# Design review: a minibinder against a DUF2693 domain-containing protein

The target is a DUF2693 domain-containing protein.

Target sequence: MSKQILTDKETKHFLMKAFGCTQQFVWQALTFRRDSETARRIRVLALKRGGKLVDGYVPKCETTHEEVEKTMTQTFGPRVKLVVDKETGDVSVYVDGQLKDSYKNITVPDLMQLQGEVQLMAAAL

Starting binder sequence: QSYQEQFAENLANAMYLFIYRALNGGLSQYQKIVKGLEEYREELKDSEDEEIKKARKKLKKVIKLLKDKKKNGPSEEEYDEALEKVKEILNQ

Computed backbone of the complex, before any changes:
């Protein structure tokens, strides 16, 4: 089984309309046969809409705990970084160096959810 | 690296983070964090994945350690000892 994101027919049609592309292009994106910015955006949105990544690996997460700054930094491949302030529980998520999401005083379940979502997003990029 | 292997590492690092916050926060923060860890451990109880099962056992040990440290009152030496215990649990 090759790496791919499985979606239903309605999601595939939504992706075609959302990105103004053909069914063939969506298929190429979801099966990792095309590696353009549009194809990566298709994969990320597919995962957000309930797509399932099969027969694939995620980028390795590297975690660093900074004693002086009181932060935990996690990188998920070269494009995605998550930073937690240990004192406040505030979380910042960066993609390509740009802040994309932030959370205040994160709970245990929410951090585990976020790490999983960020992990899958990184696999789709 | 598989999602399940990365999940166990992510959980271990989250435990380091939340232990720091539990031991350095007030009683309300501590109680919320311990409750959050217990709730998350319960969410994992039905997993058939061996790596998740191992992580769940480590989580149980960390929760017990946090409850013991709170009962005895925290100090910086007890905080450092707790962190070393967490490292031992996670390397098993």
């Amino acid at each position: 089984m090759s790496k791919q994101i499985l979606t239903d027919k309605e999601t595939k049609h939504f992706l075609m309309k959302a990105f103004g592309c053909t069914q063939q292009f969506v298929w190429q994106a979801l099966t990792f046969r095309r590696d353009s910015e549009t194809a990566r955006r298709i994969r990320v949105l597919a995962l957000k809409r309930g797509g399932k990544l099969v027969d694939g690996y995620v980028p390795k997460c590297e975690t660093t705990h900074e004693e002086v700054e009181k932060t935990m930094t996690q990188t998920f491949g070269p494009r995605v970084k998550l930073v937690v302030d240990k004192e406040t529980g505030d979380v910042s998520v960066y993609v390509d160096g740009q802040l994309k999401d932030s959370y205040k005083n994160i709970t245990v379940p929410d951090l585990m959810q976020l790490q999983g979502e960020v992990q899958l997003m990184a696999a789709a990029l | 690296q598989s999602y399940q292997e990365q999940f166990a590492e992510n959980l271990a690092n989250a435990m380091y983070l939340f232990i720091y916050r539990a031991l350095n926060g007030g009683l309300s923060q501590y109680q919320k964090i311990v409750k959050g860890l217990e709730e998350y451990r319960e969410e994992l109880k039905d997993s058939e994945d061996e790596e998740i099962k191992k992580a769940r056992k480590k989580l149980k040990k960390v929760i017990k350690l946090l409850k013991d440290k709170k009962k005895n009152g925290p100090s910086e030496e007890e905080y450092d000892e707790a962190l070393e215990k967490v490292k031992e649990i996670l390397n098993q």

All structures and binding effects described here are predicted by computation, not measured.

## Helix 1, helix 2 and the adjoining loop

The first candidate carries N13Y in binder helix 1, where Asn13 rests against target Thr63 and hydrogen bonds to both Thr63 and His65. Predicted binding is reduced, and the starting design remains the parent sequence. Tyr13 still touches Thr63 but makes neither hydrogen bond, probably because its ring holds the hydroxyl too far out for partners that a short amide can reach.

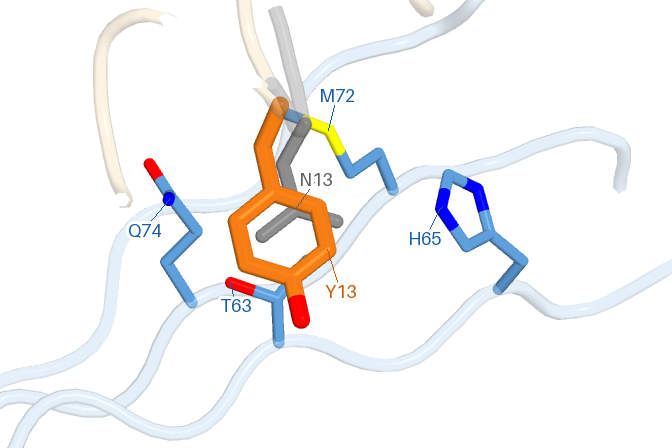
N13Y beside target Thr63, His65, Met72 and Gln74, with the old side chain in gray, the new one in orange and target residues in blue. Each close-up shows one of several predicted models, with close polar atoms joined by dashes; only those that persist from model to model count as bonds in the text.

In binder helix 2, I33K replaces an isoleucine that only grazes target Val108. Predicted affinity decreases sharply, and the mutation is dropped. The calculation finds no reliable bound arrangement. So slight a contact hardly explains this, though a charge here may disturb nonpolar packing between the binder's helices.

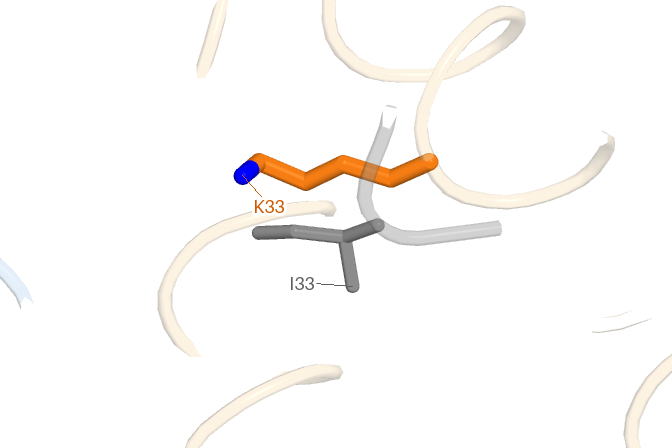
I33K, with no target residue near enough to be drawn.

The next candidate combines N10T and L17D. Binder Asn10 hydrogen bonds to target Gln74 and lies against Gln115, while binder Leu17 nestles among target Met72, Val84 and Lys86. The pair is strongly disfavored by the calculation and is not kept. No dependable complex emerges. Burying a carboxylate in a largely nonpolar site is a likely cost, but its effect cannot be separated from that of N10T.

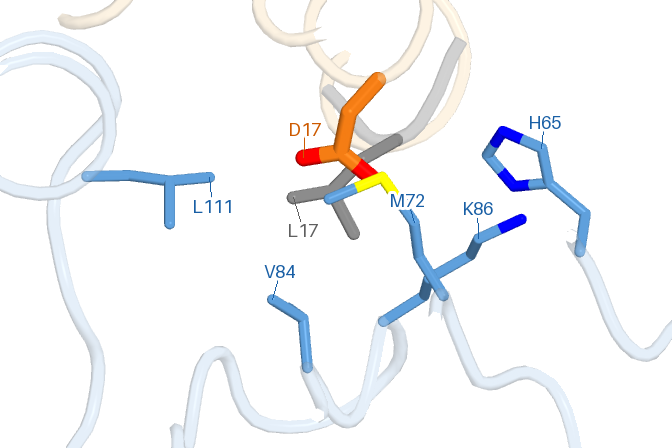
L17D among target His65, Met72, Val84, Lys86 and Leu111.

S47I and E50P alter the binder's loop after helix 2 and the start of helix 3, where neither Ser47 nor Glu50 has a lasting contact with the target. Predicted binding is improved, and both mutations enter the parent sequence. The new residues make no steady contact either, although binder Tyr3 now touches target Val58. Proline is often well suited to the first turn of a helix, so a better-ordered backbone is one possible reason, but either mutation could be responsible.

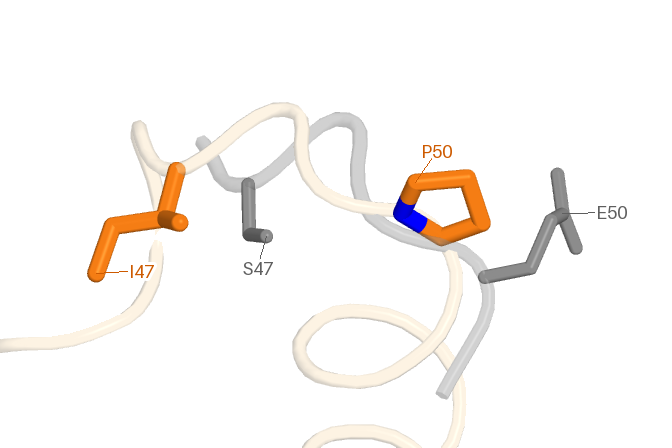
S47I and E50P, with no target residue close enough to show.

## The patch around target Val108

F18L is tested together with K32H. Binder Phe18 lies across target Ile106, Thr107, Val108 and Leu111, whereas binder Lys32, in helix 2, has no regular partner on the target. Predicted binding is much weaker, so the parent sequence stands. The binder can no longer be placed with confidence. Leucine may fill this patch less well than a broad aromatic ring, although K32H may also contribute.

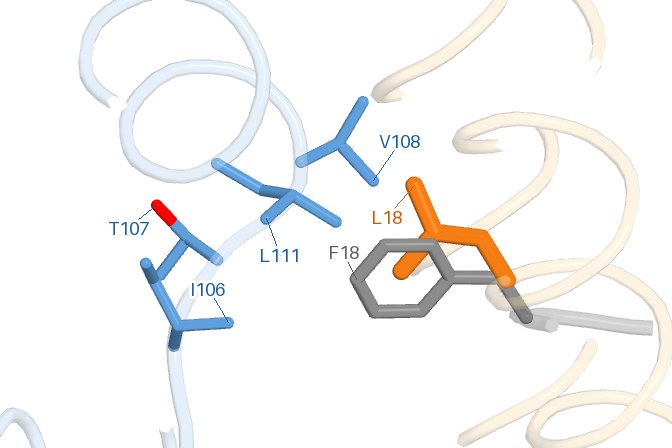
F18L against target Ile106, Thr107, Val108 and Leu111.

F18G, made alone, removes the same ring from the same patch. The calculation strongly disfavors it, and Phe18 stays. Again no convincing complex forms, and this time the loss belongs to position 18 alone. Glycine probably both leaves the hydrophobic patch uncovered and loosens helix 1.

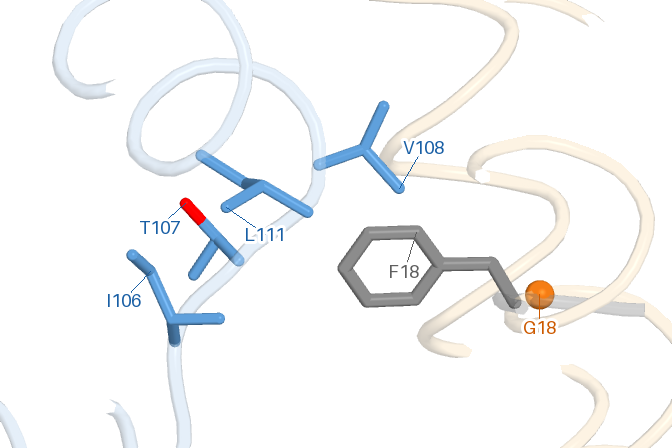
F18G laid onto the parent's pose, with target Ile106, Thr107, Val108 and Leu111.

L37S puts a small polar residue in binder helix 2, where Leu37 leans on target Val108. Predicted affinity increases, and this candidate becomes the parent sequence. Ser37 only brushes Val108, so the contacts do not explain the gain. One possibility is that a smaller side chain lets the surrounding residues settle more comfortably against the target.

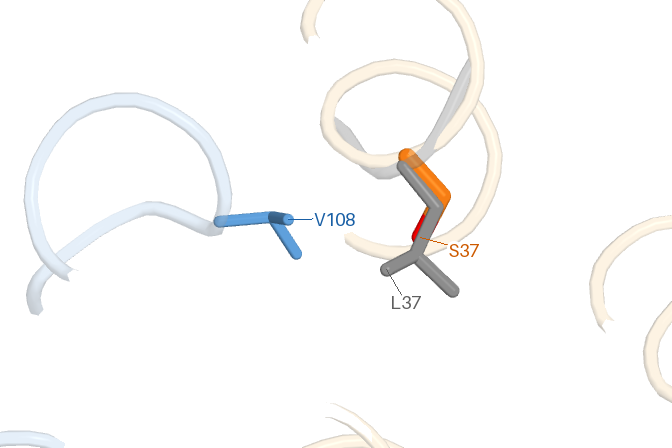
L37S near target Val108, with the old binder laid onto the new pose.

Also in helix 2, G36A is paired with R41H. Binder Gly36 lightly touches target Val108 and Pro109, and binder Arg41 makes no consistent contact. Predicted binding is greatly reduced, and neither mutation is carried forward. The model gives no trustworthy placement. Even a methyl group might crowd the close approach at position 36, or Arg41 might support the binder's fold, and this candidate cannot distinguish the two.

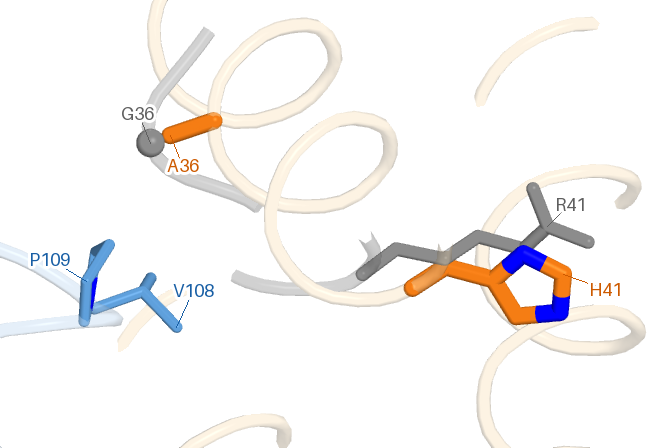
G36A and R41H, with target Val108 and Pro109.

## The N-terminus and the contact face of helix 1

Q1Y and S2Q change the binder's first two residues. Gln1 forms a backbone-to-backbone hydrogen bond with target Val58, and Ser2 just reaches target Gly56. Predicted affinity decreases substantially, and the parent sequence is retained. Tyr1 has no stable contact, Gln2 skims target Val58, and the binder shifts. Binder Met15 now meets target Val108, while binder Arg21 loses its hydrogen bond to the backbone of target Lys86. The cost may therefore come partly from repositioning that reaches the far end of the helix.

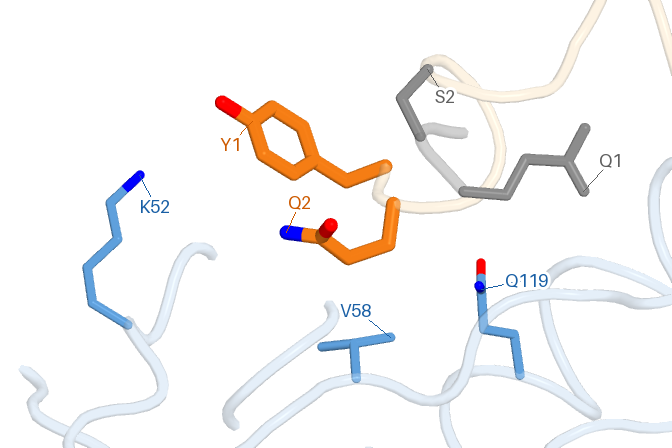
Q1Y and S2Q near target Lys52, Val58 and Gln119, with the old binder laid onto the new pose.

Another candidate joins N10L with A14R. In the current parent, binder Asn10 hydrogen bonds to target Gln74 and Gln119 and rests on Gln115, and binder Ala14 sits in light contact with target Leu111 and Met112. Predicted binding is far weaker, and both are discarded. No bound geometry is well supported. Leucine cannot form the amide's hydrogen bonds, and arginine probably lacks room where alanine sits, so either could account for the result.

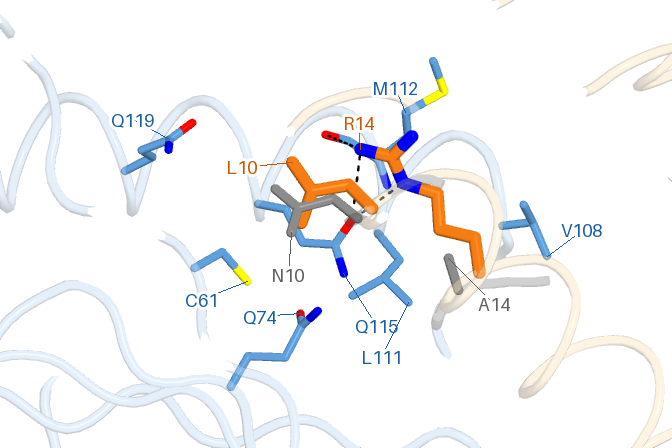
N10L and A14R, with target Cys61, Gln74, Leu111, Met112, Gln115 and Gln119 among the residues drawn.

R21S comes with D49E. Binder Arg21 hydrogen bonds to target Asn105 and to the backbone of Lys86 and Thr88, while lying against Lys86 and Gly89. Binder Asp49 is a loop residue with no steady partner. The calculation heavily disfavors the pair, leaving the parent sequence as it is. The binder's position becomes uncertain. Serine is too short to bridge these target loops as arginine does, which seems a likelier cause than the conservative D49E, though neither is tested alone.

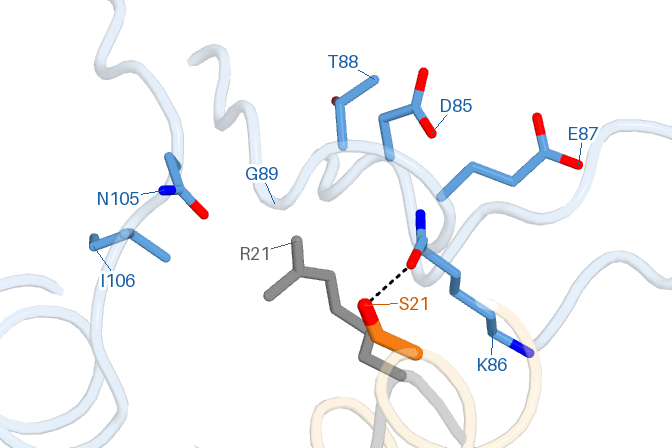
R21S beside target Asp85, Lys86, Glu87, Thr88, Gly89, Asn105 and Ile106.

L17Y and Y40F alter both contacting helices. Binder Leu17 occupies the site formed by target Met72, Val84 and Lys86, and binder Tyr40 covers target Val108, Pro109 and Met112. Predicted affinity falls steeply, and the candidate is set aside. There is no reliable complex to inspect. Tyrosine may bring too much bulk and an unpaired hydroxyl to position 17, but losing the hydroxyl at position 40 could matter too.

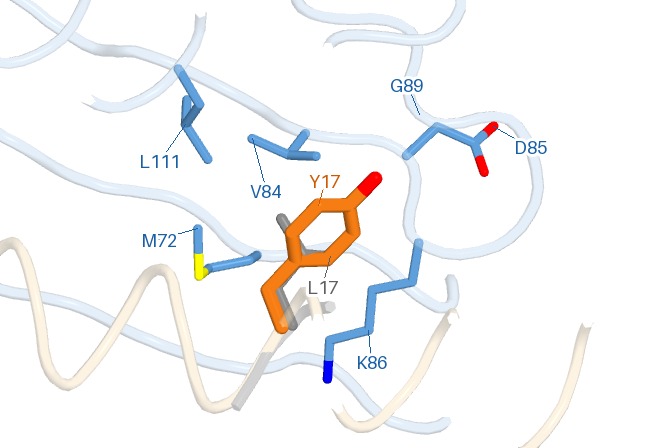
L17Y among target Met72, Val84, Asp85, Lys86, Gly89 and Leu111.

Y3E is combined with N13Q. Binder Tyr3 shares a backbone hydrogen bond with target Gly56, and binder Asn13 hydrogen bonds to target Thr63 and His65. Predicted binding is markedly reduced, so neither mutation is kept. Glu3 holds no lasting contact, and the binder moves, bringing its Asn10 against target Cys61. Gln13 keeps the bond to His65 and touches Thr63 without bonding to it. As with N13Y, a longer side chain seems to fit this polar site less well, although Y3E may share the cost.

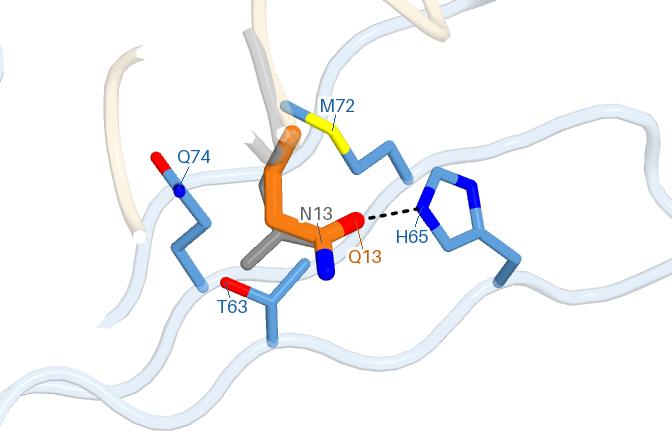
N13Q beside target Thr63, His65, Met72 and Gln74.

## The margins of the interface

I19A in binder helix 1 and Y79R in helix 4 replace residues that have no sustained contact with the target. Predicted binding is stronger, and both join the parent sequence. Neither Ala19 nor Arg79 engages the target, but contacts appear elsewhere: binder Phe7 meets target Lys48, binder Tyr40 hydrogen bonds to that lysine, and binder Asn10 touches target Cys61. Altered packing within the binder may adjust how its helices are presented, though the gain cannot be assigned to either mutation.

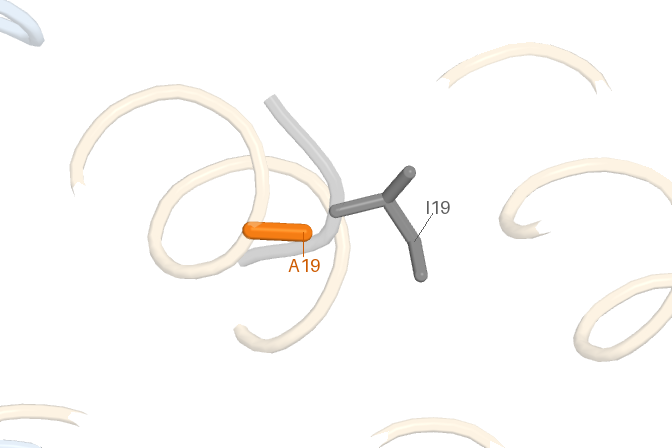
I19A, with no target residue within drawing range.

Q29K changes a glutamine in binder helix 2 that makes glancing contact with target Glu87. Predicted binding is essentially unchanged, and the parent sequence keeps Gln29. Lys29 hydrogen bonds to the backbone of Glu87. Such a bond at the rim probably competes with water and yields little net benefit.

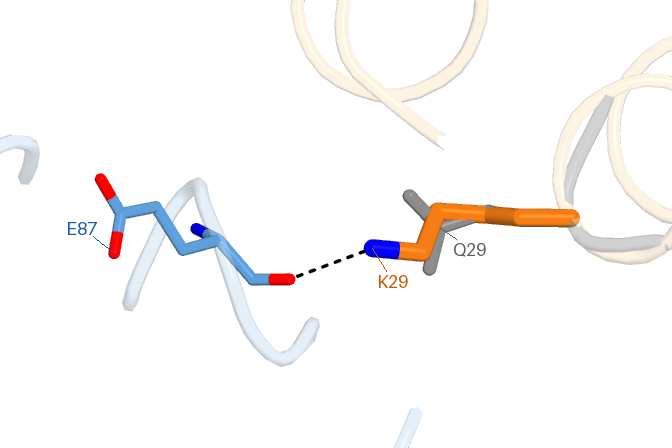
Q29K next to target Glu87.

## Helix 1 against the target's strands and loops

F18Y and R21Q are made together. Binder Phe18 covers target Ile106, Thr107, Val108 and Leu111, and binder Arg21 links target Asn105 with the backbone of Lys86 and Thr88. Predicted affinity decreases greatly, and the pair is rejected. Tyr18 hydrogen bonds to the backbone of Ile106 and Thr107 but no longer packs against Ile106, and Gln21 holds only Lys86.

Elsewhere, binder Tyr3 moves from target Lys48 to Leu120, and binder Asn10 and Tyr20 gain hydrogen bonds to target Gln74 and Lys70, respectively. Binder Phe7 leaves target Lys48, and binder Gln4 loses its bond to the backbone of target Leu47. The new polar contacts apparently do not repay the losses, but the share of each mutation is unknown.

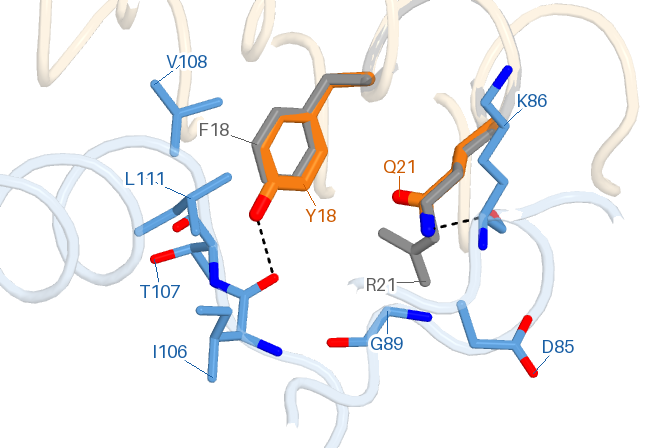
R21Q and F18Y, with target Asp85, Lys86, Gly89, Ile106, Thr107, Val108 and Leu111.

N10S accompanies R21Y. Binder Asn10 now lies against target Cys61 and Gln115, and binder Arg21 has its network with target Lys86, Thr88, Gly89 and Asn105. This candidate is strongly disfavored by the calculation and is not adopted. It yields no credible bound structure. Tyrosine lacks arginine's charge and its spread of hydrogen bond donors, a plausible reason, although shortening residue 10 may add to the loss.

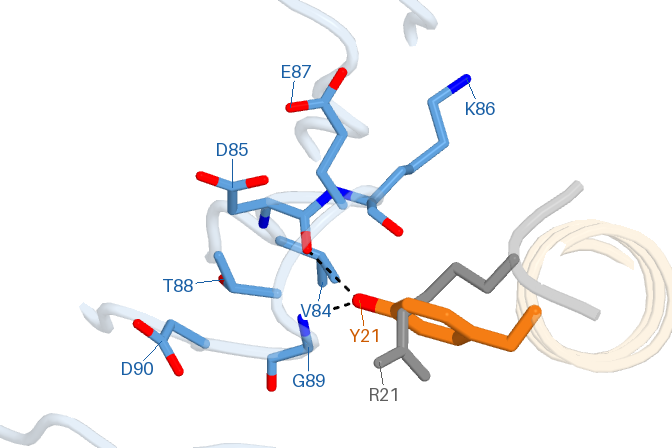
R21Y beside the target segment from Val84 to Asp90.

L17F is paired with E43Q. Binder Leu17 contacts target Met72, Val84 and Lys86, and binder Glu43, in helix 2, scarcely reaches target Pro109. Predicted binding is weaker, so the parent sequence is kept. Phe17 retains leucine's partners and adds target Leu111, while Gln43 remains at the edge of Pro109. Binder Asn13 gains a hydrogen bond to target Thr63, and binder Arg21 bonds to the backbone of target Glu87 and presses on Thr88. However, binder Tyr3 leaves target Leu47 and Lys48, and binder Gln4 loses its bond to Leu47. The larger ring may tilt helix 1 at the expense of its N-terminal end, though a role for E43Q is not excluded.

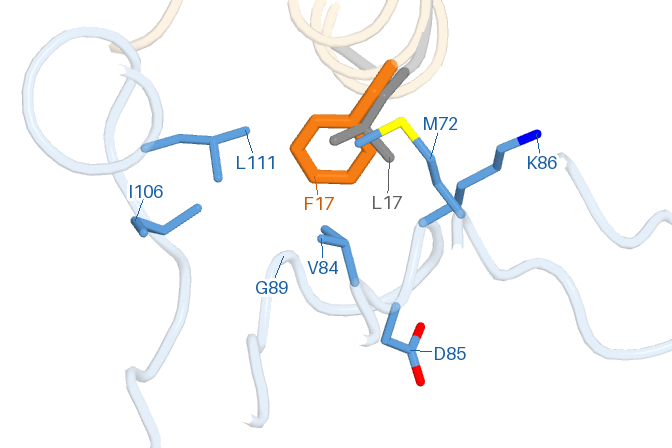
L17F among target Met72, Val84, Asp85, Lys86, Gly89, Ile106 and Leu111.

## The interface as a whole

The best-ranked design carries I19A, L37S, S47I, E50P and Y79R. Its predicted binding is much stronger than that of the starting design, and its interface is modelled with confidence.

Final binder sequence: QSYQEQFAENLANAMYLFAYRALNGGLSQYQKIVKGSEEYREELKDIEDPEIKKARKKLKKVIKLLKDKKKNGPSEEERDEALEKVKEILNQ

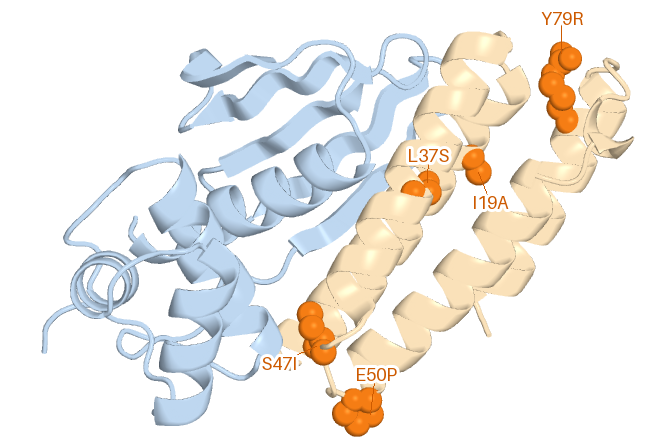
The final complex, with the target in pale blue, the binder in pale orange and side chains that differ from the start as orange spheres.

In this design, target Lys48 is surrounded by binder Tyr3, Phe7, Tyr40, Ile47 and Ile52, and binder Asp46 makes a backbone hydrogen bond to target Arg49. Ile47 thus has a contact that it lacks when first introduced.

The predictions favor a binder whose helix 1 carries most of the interface. They favor phenylalanine at position 18 over target Ile106, Thr107, Val108 and Leu111, a medium-sized aliphatic residue such as Leu17 against target Met72 and Val84, and arginine at position 21 to bridge the target's Lys86 loop and Asn105. Short amides suit binder positions 10 and 13. Binder Phe7, Leu11 and Tyr40 supply nonpolar surface around target Met112, while small residues at binder positions 36 and 37 are favored near target Val108. Of these preferences, only those at positions 13, 18 and 37 rest on single mutations. The others are inferred from paired mutations or modelled contacts.

The calculation disfavors lysine at binder position 33, as well as candidates that replace Phe18 or Arg21, enlarge Asn13, Ala14 or Gly36, put a charge or a ring at position 17, or rework the N-terminus. Added contacts alone do not ensure stronger predicted binding. The favored designs keep the contact face of helix 1 intact and vary the residues beside and behind it.